A tyrosine on one of the target's helices stands in the middle of this site, between a run of acidic and small helical residues and a group of hydrophobic side chains. The target is a NIPSNAP family protein from a Chloroflexota bacterium, possibly a single domain of it, and the binder is a helical, 90-residue minibinder. Nothing here is measured experimentally; all structures and binding effects are computational predictions.

Target: MTATELRDYLIAEGALEQFVEEWRRGVVPLRRAHGYRIDAAWTIPEERRFVWLLSLDVEPAAWEARNDAYYADPVRESLDPDPARLIESQRRALVRPVDF

Starting binder: MTELEARYYRYARTYFQIRKHGANSPEFSPEDRRRFRRLLRLFRRFRRIVERYRAAGEEERIFENPEFRRVNAALERVEPLIRPVLPPEA

Folding the sequences together gives this model.
């Protein structure tokens, strides 16, 4: 069973490239260390958006608890700079595959 | 993951968020700041009890402890009021 979450962030004006660099440096390795796959990541520069997909091989009901474990890691709390400060708003959703 | 671990991570996540943004930051309402400070105190007590039971090898009995039950119940009430107020996480 695989759970996948779509994340869509609106990034502060002028900060999209900075966000991507900080995310790549700090968030990506730690997500992977916690067993996540990063399935894809994109920018929409004209809208200041960063969109990405991350997955775990767990049932969807376990997603929140595993995500809590990630954010409870002292390493995540200690990221400096923390790219989260550059997020103006966000949308998150567990997504379901569609066959085609 | 055990029920205790899931609760620990949930509360620890919120605890770290409050620490990062400052429980007394003027961007939050006085009521929210009071809730932040309360959660910080509750989680420190929660963590201390958990550590005691882990050291004794008795984690499966922790829910029998009246102090733990009181602290856990208080966290269950306050944490959901706090998480929506906190800034986004990456």
């Amino acid at each position: 069973m695989t759970a996948t979450e779509l994340r869509d962030y609106l990034i502060a004006e002028g900060a999209l490239e900075q966000f991507v660099e900080e995310w790549r440096r700090g968030v990506v390795p730690l997500r992977r260390a916690h067993g996540y796959r990063i399935d894809a990541a994109w920018t929409i520069p004209e809208e200041r958006r960063f969109v990405w997909l991350l997955s775990l091989d767990v049932e969807p009901a376990a997603w929140e608890a595993r995500n809590d474990a990630y954010y409870a890691d002292p390493v995540r709390e200690s990221l400096d700079p923390d790219p989260a400060r550059l997020i103006e708003s966000q949308r998150r959703a567990l997504v379901r595959p569609v066959d085609f | 993951m055990t029920e205790l671990e899931a609760r620990y991570y949930r509360y620890a996540r919120t605890y770290f968020q409050i620490r990062k943004h400052g429980a007394n930051s003027p961007e939050f309402s006085p009521e929210d700041r009071r809730r932040f400070r309360r959660l910080l105190r509750l989680f420190r007590r929660f963590r201390r009890i958990v550590e005691r039971y882990r050291a004794a090898g008795e984690e499966e009995r922790i829910f029998e402890n009246p102090e733990f039950r009181r602290v856990n119940a208080a966290l269950e009430r306050v944490e959901p009021l706090i998480r929506p107020v906190l800034p986004p996480e990456a």

That tyrosine is the target's Tyr71, and the binder meets it with both its first helix and its C-terminal tail. Each mutant is made from the best design so far, the parent, and compared with it.

## Mutant 1: F16N

With F16N, the binder may well bind the target just as before, by prediction, so the parent stays. The binder's Phe16, in helix 1, lies against the target's Ala72, Pro74 and Glu77, and the smaller, polar asparagine keeps only Glu77. The ring's extra reach seems to contribute little.

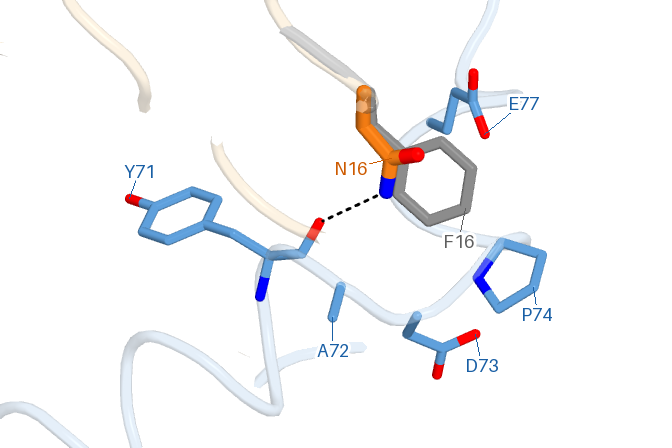
F16N near target Ala72, Pro74 and Glu77, with the old side chain gray, the new one orange and target residues blue. The close-ups each come from a single predicted structure, whose polar contacts are dashed; the text counts only contacts that most of the models share.

## Mutant 2: A12P, R13L

Applied to the parent, A12P with R13L strongly disfavors predicted binding, and both are dropped. In helix 1, the binder's Ala12 grazes target Ala72, while Arg13 rests against Tyr71 and forms a salt bridge with Asp68. The mutant cannot be placed reliably on the target. Proline tends to break a helix and leucine cannot pair with a carboxylate, so either could be responsible.

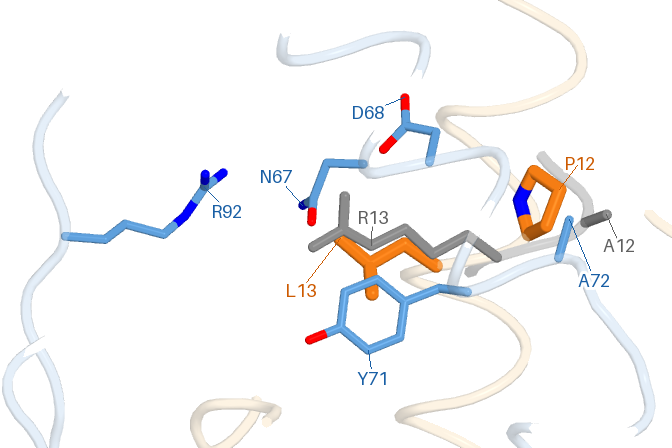
R13L and A12P near target Asp68, Tyr71 and Ala72.

## Mutant 3: A6Y, R10L, E89P

Set against the parent, the A6Y, R10L, E89P mutant is predicted to bind less well and is discarded. In helix 1, Tyr6 makes fuller contact with target Ala65 than alanine does, and Leu10, like the arginine, only brushes Asp68. In the tail, Pro89 retains the contacts with target Tyr71 and Arg92 and adds a backbone hydrogen bond to Tyr71. The binder's Pro88 loses target Ile87, but the contacts do not clearly explain the decline.

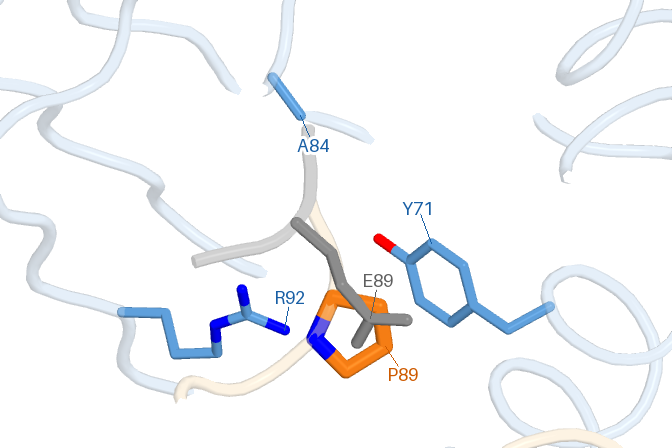
E89P near target Tyr71, Ala84 and Arg92.

## Mutant 4: Y9G

Y9G appears to impair predicted binding severely, and the parent is kept. The binder's Tyr9, in helix 1, covers the target's Asp68, Ala69 and Ala72, whereas glycine hardly reaches that surface. Alanines leave room for a broad ring to lie against a helix, and losing this fit probably accounts for the drop. Glycine may also loosen the binder's own helix.

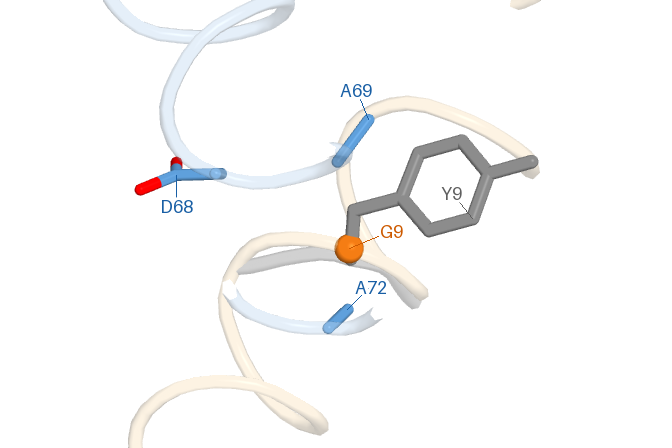
Y9G opposite target Asp68, Ala69 and Ala72.

## Mutant 5: F16Y, K20V

Put simply, F16Y with K20V is predicted to make the binder stick far less tightly, and neither is retained. Tyr16 trades target Ala72, Pro74 and Glu77 for Tyr71 and a hydrogen bond to Arg76. A turn along helix 1, Lys20 forms a salt bridge with target Asp82 and a hydrogen bond to the Glu77 backbone, and valine can do neither. Distant contacts made by the binder's Met1 and Arg83 also vanish, suggesting that the whole binder shifts.

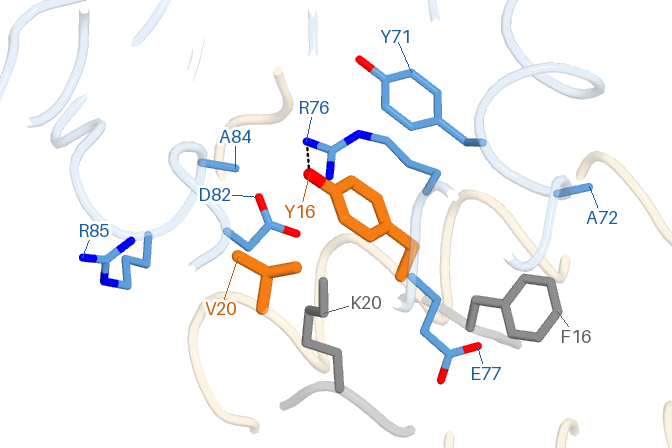
F16Y and K20V near target Tyr71, Arg76, Glu77 and Asp82.

## Mutant 6: F36M, E89Q

With F36M and E89Q, the binder is expected to bind about as avidly as before, so the parent stands. Position 36, in helix 2, has no lasting contact with the target as either residue. Gln89 still leans on target Tyr71, though the backbone hydrogen bond to Arg92 goes. The tail evidently manages without a negative charge here.

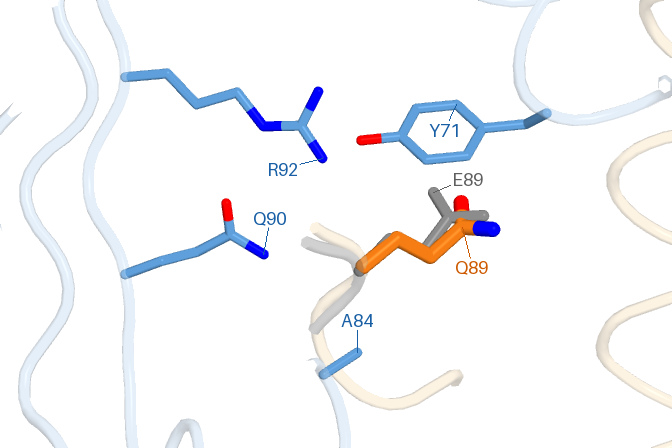
E89Q near target Tyr71, Gln90 and Arg92.

## Mutant 7: F16L, R83M

Applied to the parent, F16L with R83M is binding-neutral in the prediction and is not carried forward. Leu16 keeps target Ala72 and Glu77, again suggesting that the ring is optional. In helix 4, Met83 gives up the arginine's salt bridges to target Glu64 and Asp68. The binder's Arg10 now pairs with Asp68, which may compensate.

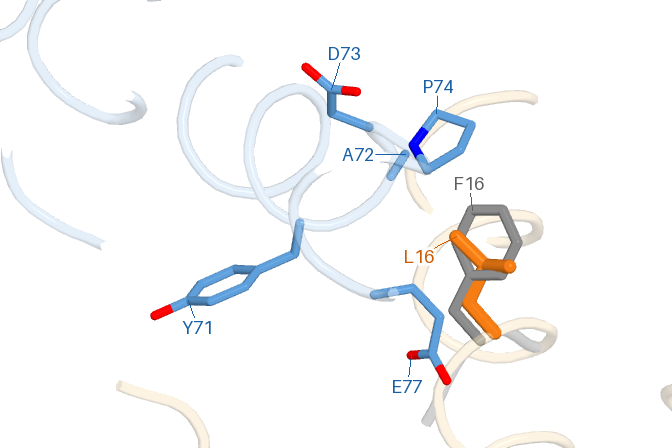
F16L near target Ala72, Pro74 and Glu77.

## Mutant 8: R13H, E89L, A90V

The R13H, E89L, A90V mutant is set against the parent, and its predicted binding is superior, making it the new parent. His13 replaces the salt bridge to target Asp68 with a hydrogen bond and no longer puts a like charge near Arg92. Leu89 stays against Tyr71, and its backbone bonds to the target's Tyr9.

The biggest change is at the binder's C-terminus. Ala90 has only target Ala84 to lean on, but Val90 settles into a pocket lined by the target's Tyr9, Phe19, Val27, Trp52, Pro83, Ala84 and Ile87, with backbone hydrogen bonds to Tyr71 and Arg76. Burying a nonpolar side chain there is a plausible source of the gain, although the mutations are not tested separately.

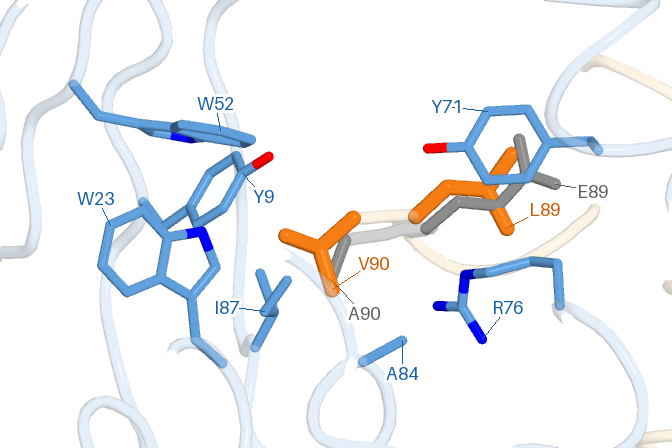
A90V and E89L among target Tyr9, Trp52, Tyr71, Arg76 and Ile87.

## Mutant 9: K20Q, L89W, V90M

Together, K20Q, L89W and V90M appear to impair predicted binding greatly and are rejected. Neutral Gln20 loses the lysine's salt bridge to target Asp82 and its hydrogen bonds to the Glu77 and Leu79 backbone. Trp89 moves from target Tyr71 to Gln90, and Met90 leaves the pocket altogether. The larger residues may not fit, but helix and tail are disturbed at once, so the cost cannot be apportioned.

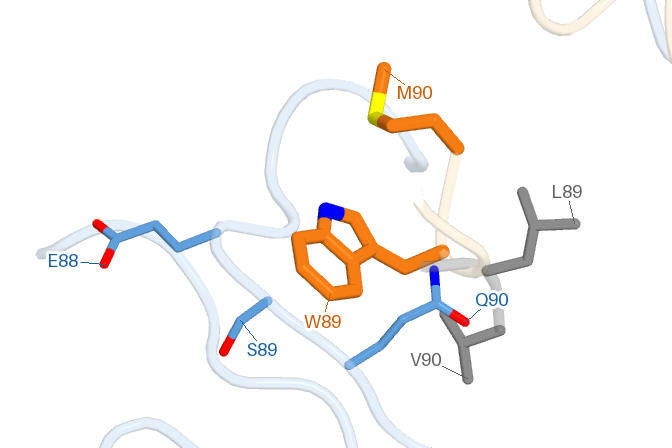
V90M and L89W near target Glu88, Ser89 and Gln90, with the old binder laid onto the new pose.

## Mutant 10: R10Y, P88G

Put simply, R10Y with P88G makes the binder stick less tightly in the model, and the parent remains. Position 10 only skims target Asp68 with either side chain. The tail's Pro88 sits against target Ile87, Ser89 and Gln90, while glycine makes only glancing contacts. Proline probably both supplies surface and steadies the tail, though R10Y may share in the loss.

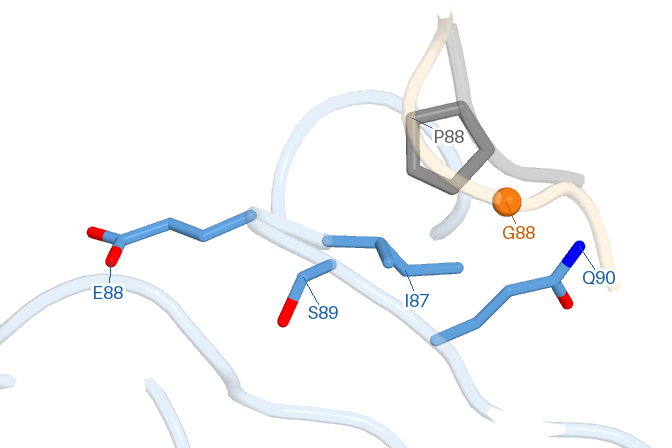
P88G beside target Ile87, Ser89 and Gln90.

## Mutant 11: Q17H

With Q17H, the binder may well bind the target more avidly, and on that prediction it becomes the parent. Neither glutamine nor histidine at this helix 1 position touches the target consistently, and the binder's Leu89 actually loses its backbone bond to target Tyr9. The contacts do not explain the improvement.

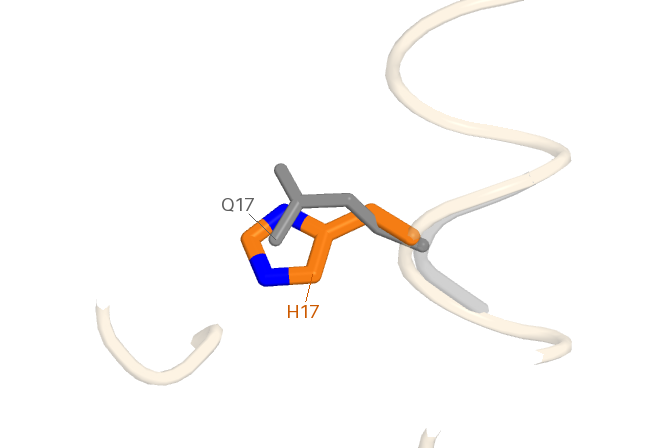
Q17H, with no target residue close enough to be drawn.

## Mutant 12: K20I, P88W

Applied to the parent, K20I with P88W heavily disfavors computed binding, so both are left behind. Ile20 scarcely meets target Asp82 and has no amino group to sustain the lysine's polar contacts. Trp88 abandons the proline's seat on target Ile87 and Ser89 to lie against Arg92, with a backbone bond to Gln90. This is the third large loss involving Lys20, which suggests that the lysine matters, although it is never changed alone.

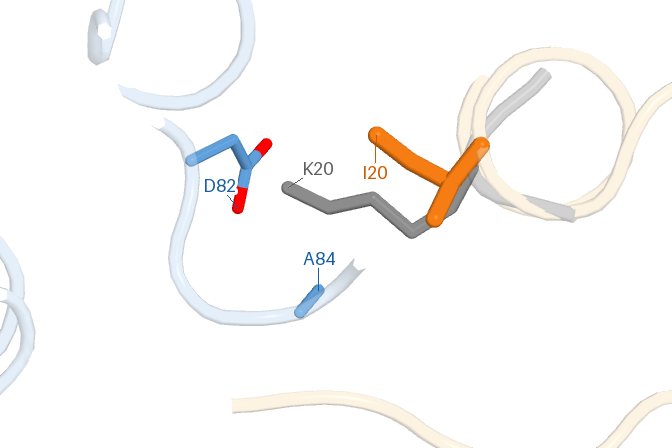
K20I near target Asp82 and Ala84, with the old binder laid onto the new pose.

## Mutant 13: L89Q, V90P

Against the parent, the L89Q, V90P mutant shows superior predicted binding and takes its place. Gln89 keeps target Tyr71, adds Ala84, and makes backbone hydrogen bonds to Arg7 and Tyr71. Pro90 gives up target Trp52 and Pro83 but stays in the pocket against Tyr9, Phe19, Val27, Ala84 and Ile87, its backbone bonded to Tyr70 and Arg76. A compact, rigid proline may hold the tail in a shape that suits these bonds, but the gain belongs to the pair.

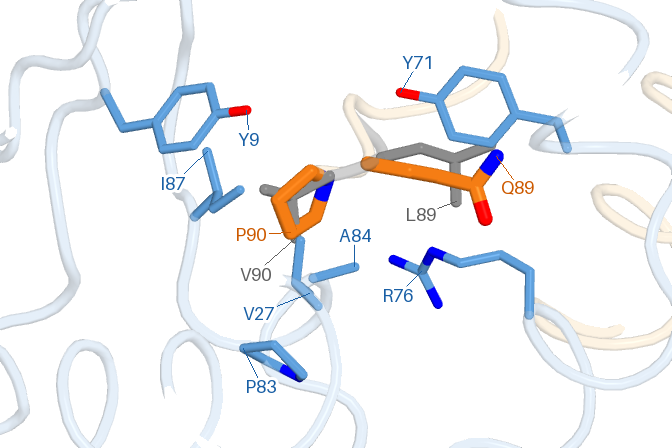
V90P and L89Q among target Tyr9, Val27, Tyr71, Arg76 and Ile87.

## Mutant 14: R19A

R19A appears to impair predicted binding drastically and is not kept. The binder's Arg19, in helix 1, lies along target Glu77 and forms a salt bridge with it. With alanine, the model finds no convincing arrangement of the complex. Since this is the only mutation, the charge pair very likely helps fix the helix in place.

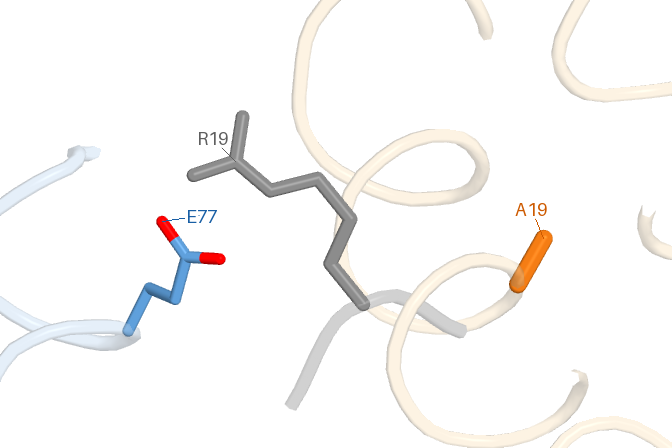
R19A opposite target Glu77, with the mutant laid onto the earlier design's pose.

## Mutant 15: Y9F, P90Y

Put simply, Y9F with P90Y is expected to make the binder stick much less tightly, and the parent stays. Phe9 preserves the contacts with target Asp68, Ala69 and Ala72. Tyr90, however, loses the target's Tyr9, Phe19 and Val27 and lies against Ala84, Ile87 and Gln90. A ring too bulky for the pocket is the likelier cause, though an effect of the missing hydroxyl at position 9 cannot be excluded.

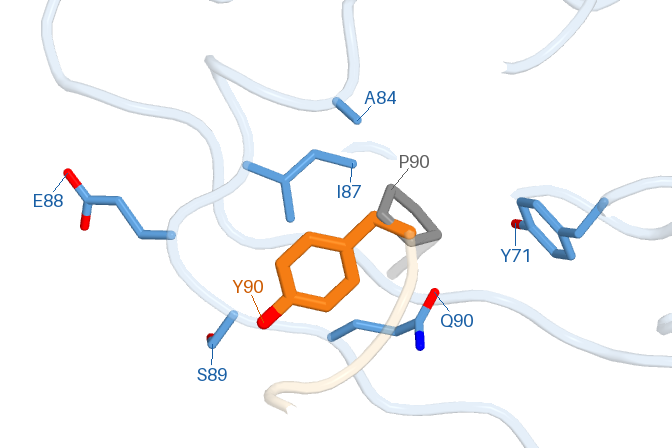
P90Y near target Tyr71, Ala84, Ile87 and Gln90, with the old binder laid onto the new pose.

## Mutant 16: F16E, P90A

With F16E and P90A, the binder is predicted to bind far less avidly, and both are discarded. Glu16 touches target Ala72 and Pro74 but brings a negative charge to the neighborhood of Glu77, and the binder's Arg19 loses its salt bridge there. Ala90 keeps only the target's Tyr9 and Ala84 and loses the backbone bonds. Charge repulsion and an underfilled pocket could each contribute.

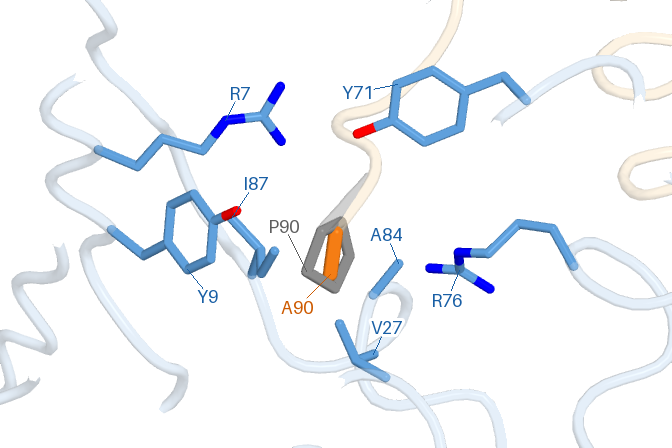
P90A among target Tyr9, Val27, Arg76, Ala84 and Ile87.

## The final design

The best design overall is mutant 13, which differs from the start by R13H, Q17H, E89Q and A90P. It is predicted to bind far better than the starting binder, with a confidently modelled interface.

Final binder: MTELEARYYRYAHTYFHIRKHGANSPEFSPEDRRRFRRLLRLFRRFRRIVERYRAAGEEERIFENPEFRRVNAALERVEPLIRPVLPPQP

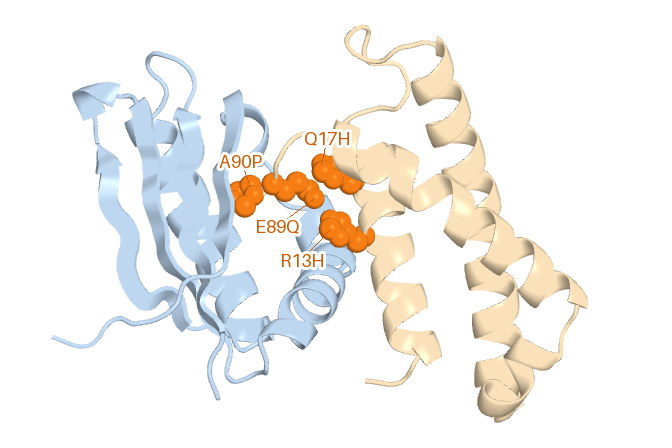
The whole final complex, with the target pale blue, the binder pale orange and side chains that differ from the start as orange spheres.

## What this target wants

Along the binder's first helix, the predictions favor an aromatic ring at position 9 over target Asp68, Ala69 and Ala72, and an arginine at 19 facing Glu77. Single mutations support both. Less directly, they favor a lysine at 20 for target Asp82 and the nearby backbone, and a hydrogen-bond donor such as histidine at 13 for Asp68. Position 16 tolerates phenylalanine, leucine or asparagine, and histidine is preferred at 17 for reasons the contacts do not show.

In the tail, the predictions favor proline at 88 against target Ile87, glutamine or leucine at 89 beside Tyr71, and a compact nonpolar residue, proline or valine, at 90. That last residue should enter the pocket formed by the target's Tyr9, Phe19, Val27, Ala84 and Ile87 while leaving its backbone free to hydrogen-bond.

They argue against stripping the side chain from position 9 or 19. On the weaker evidence of combined mutations, they also disfavor proline within helix 1, an acid at 16, an uncharged residue at 20, glycine at 88, alanine at 90, and tail residues so large that they lie outside the pocket or displace the tail.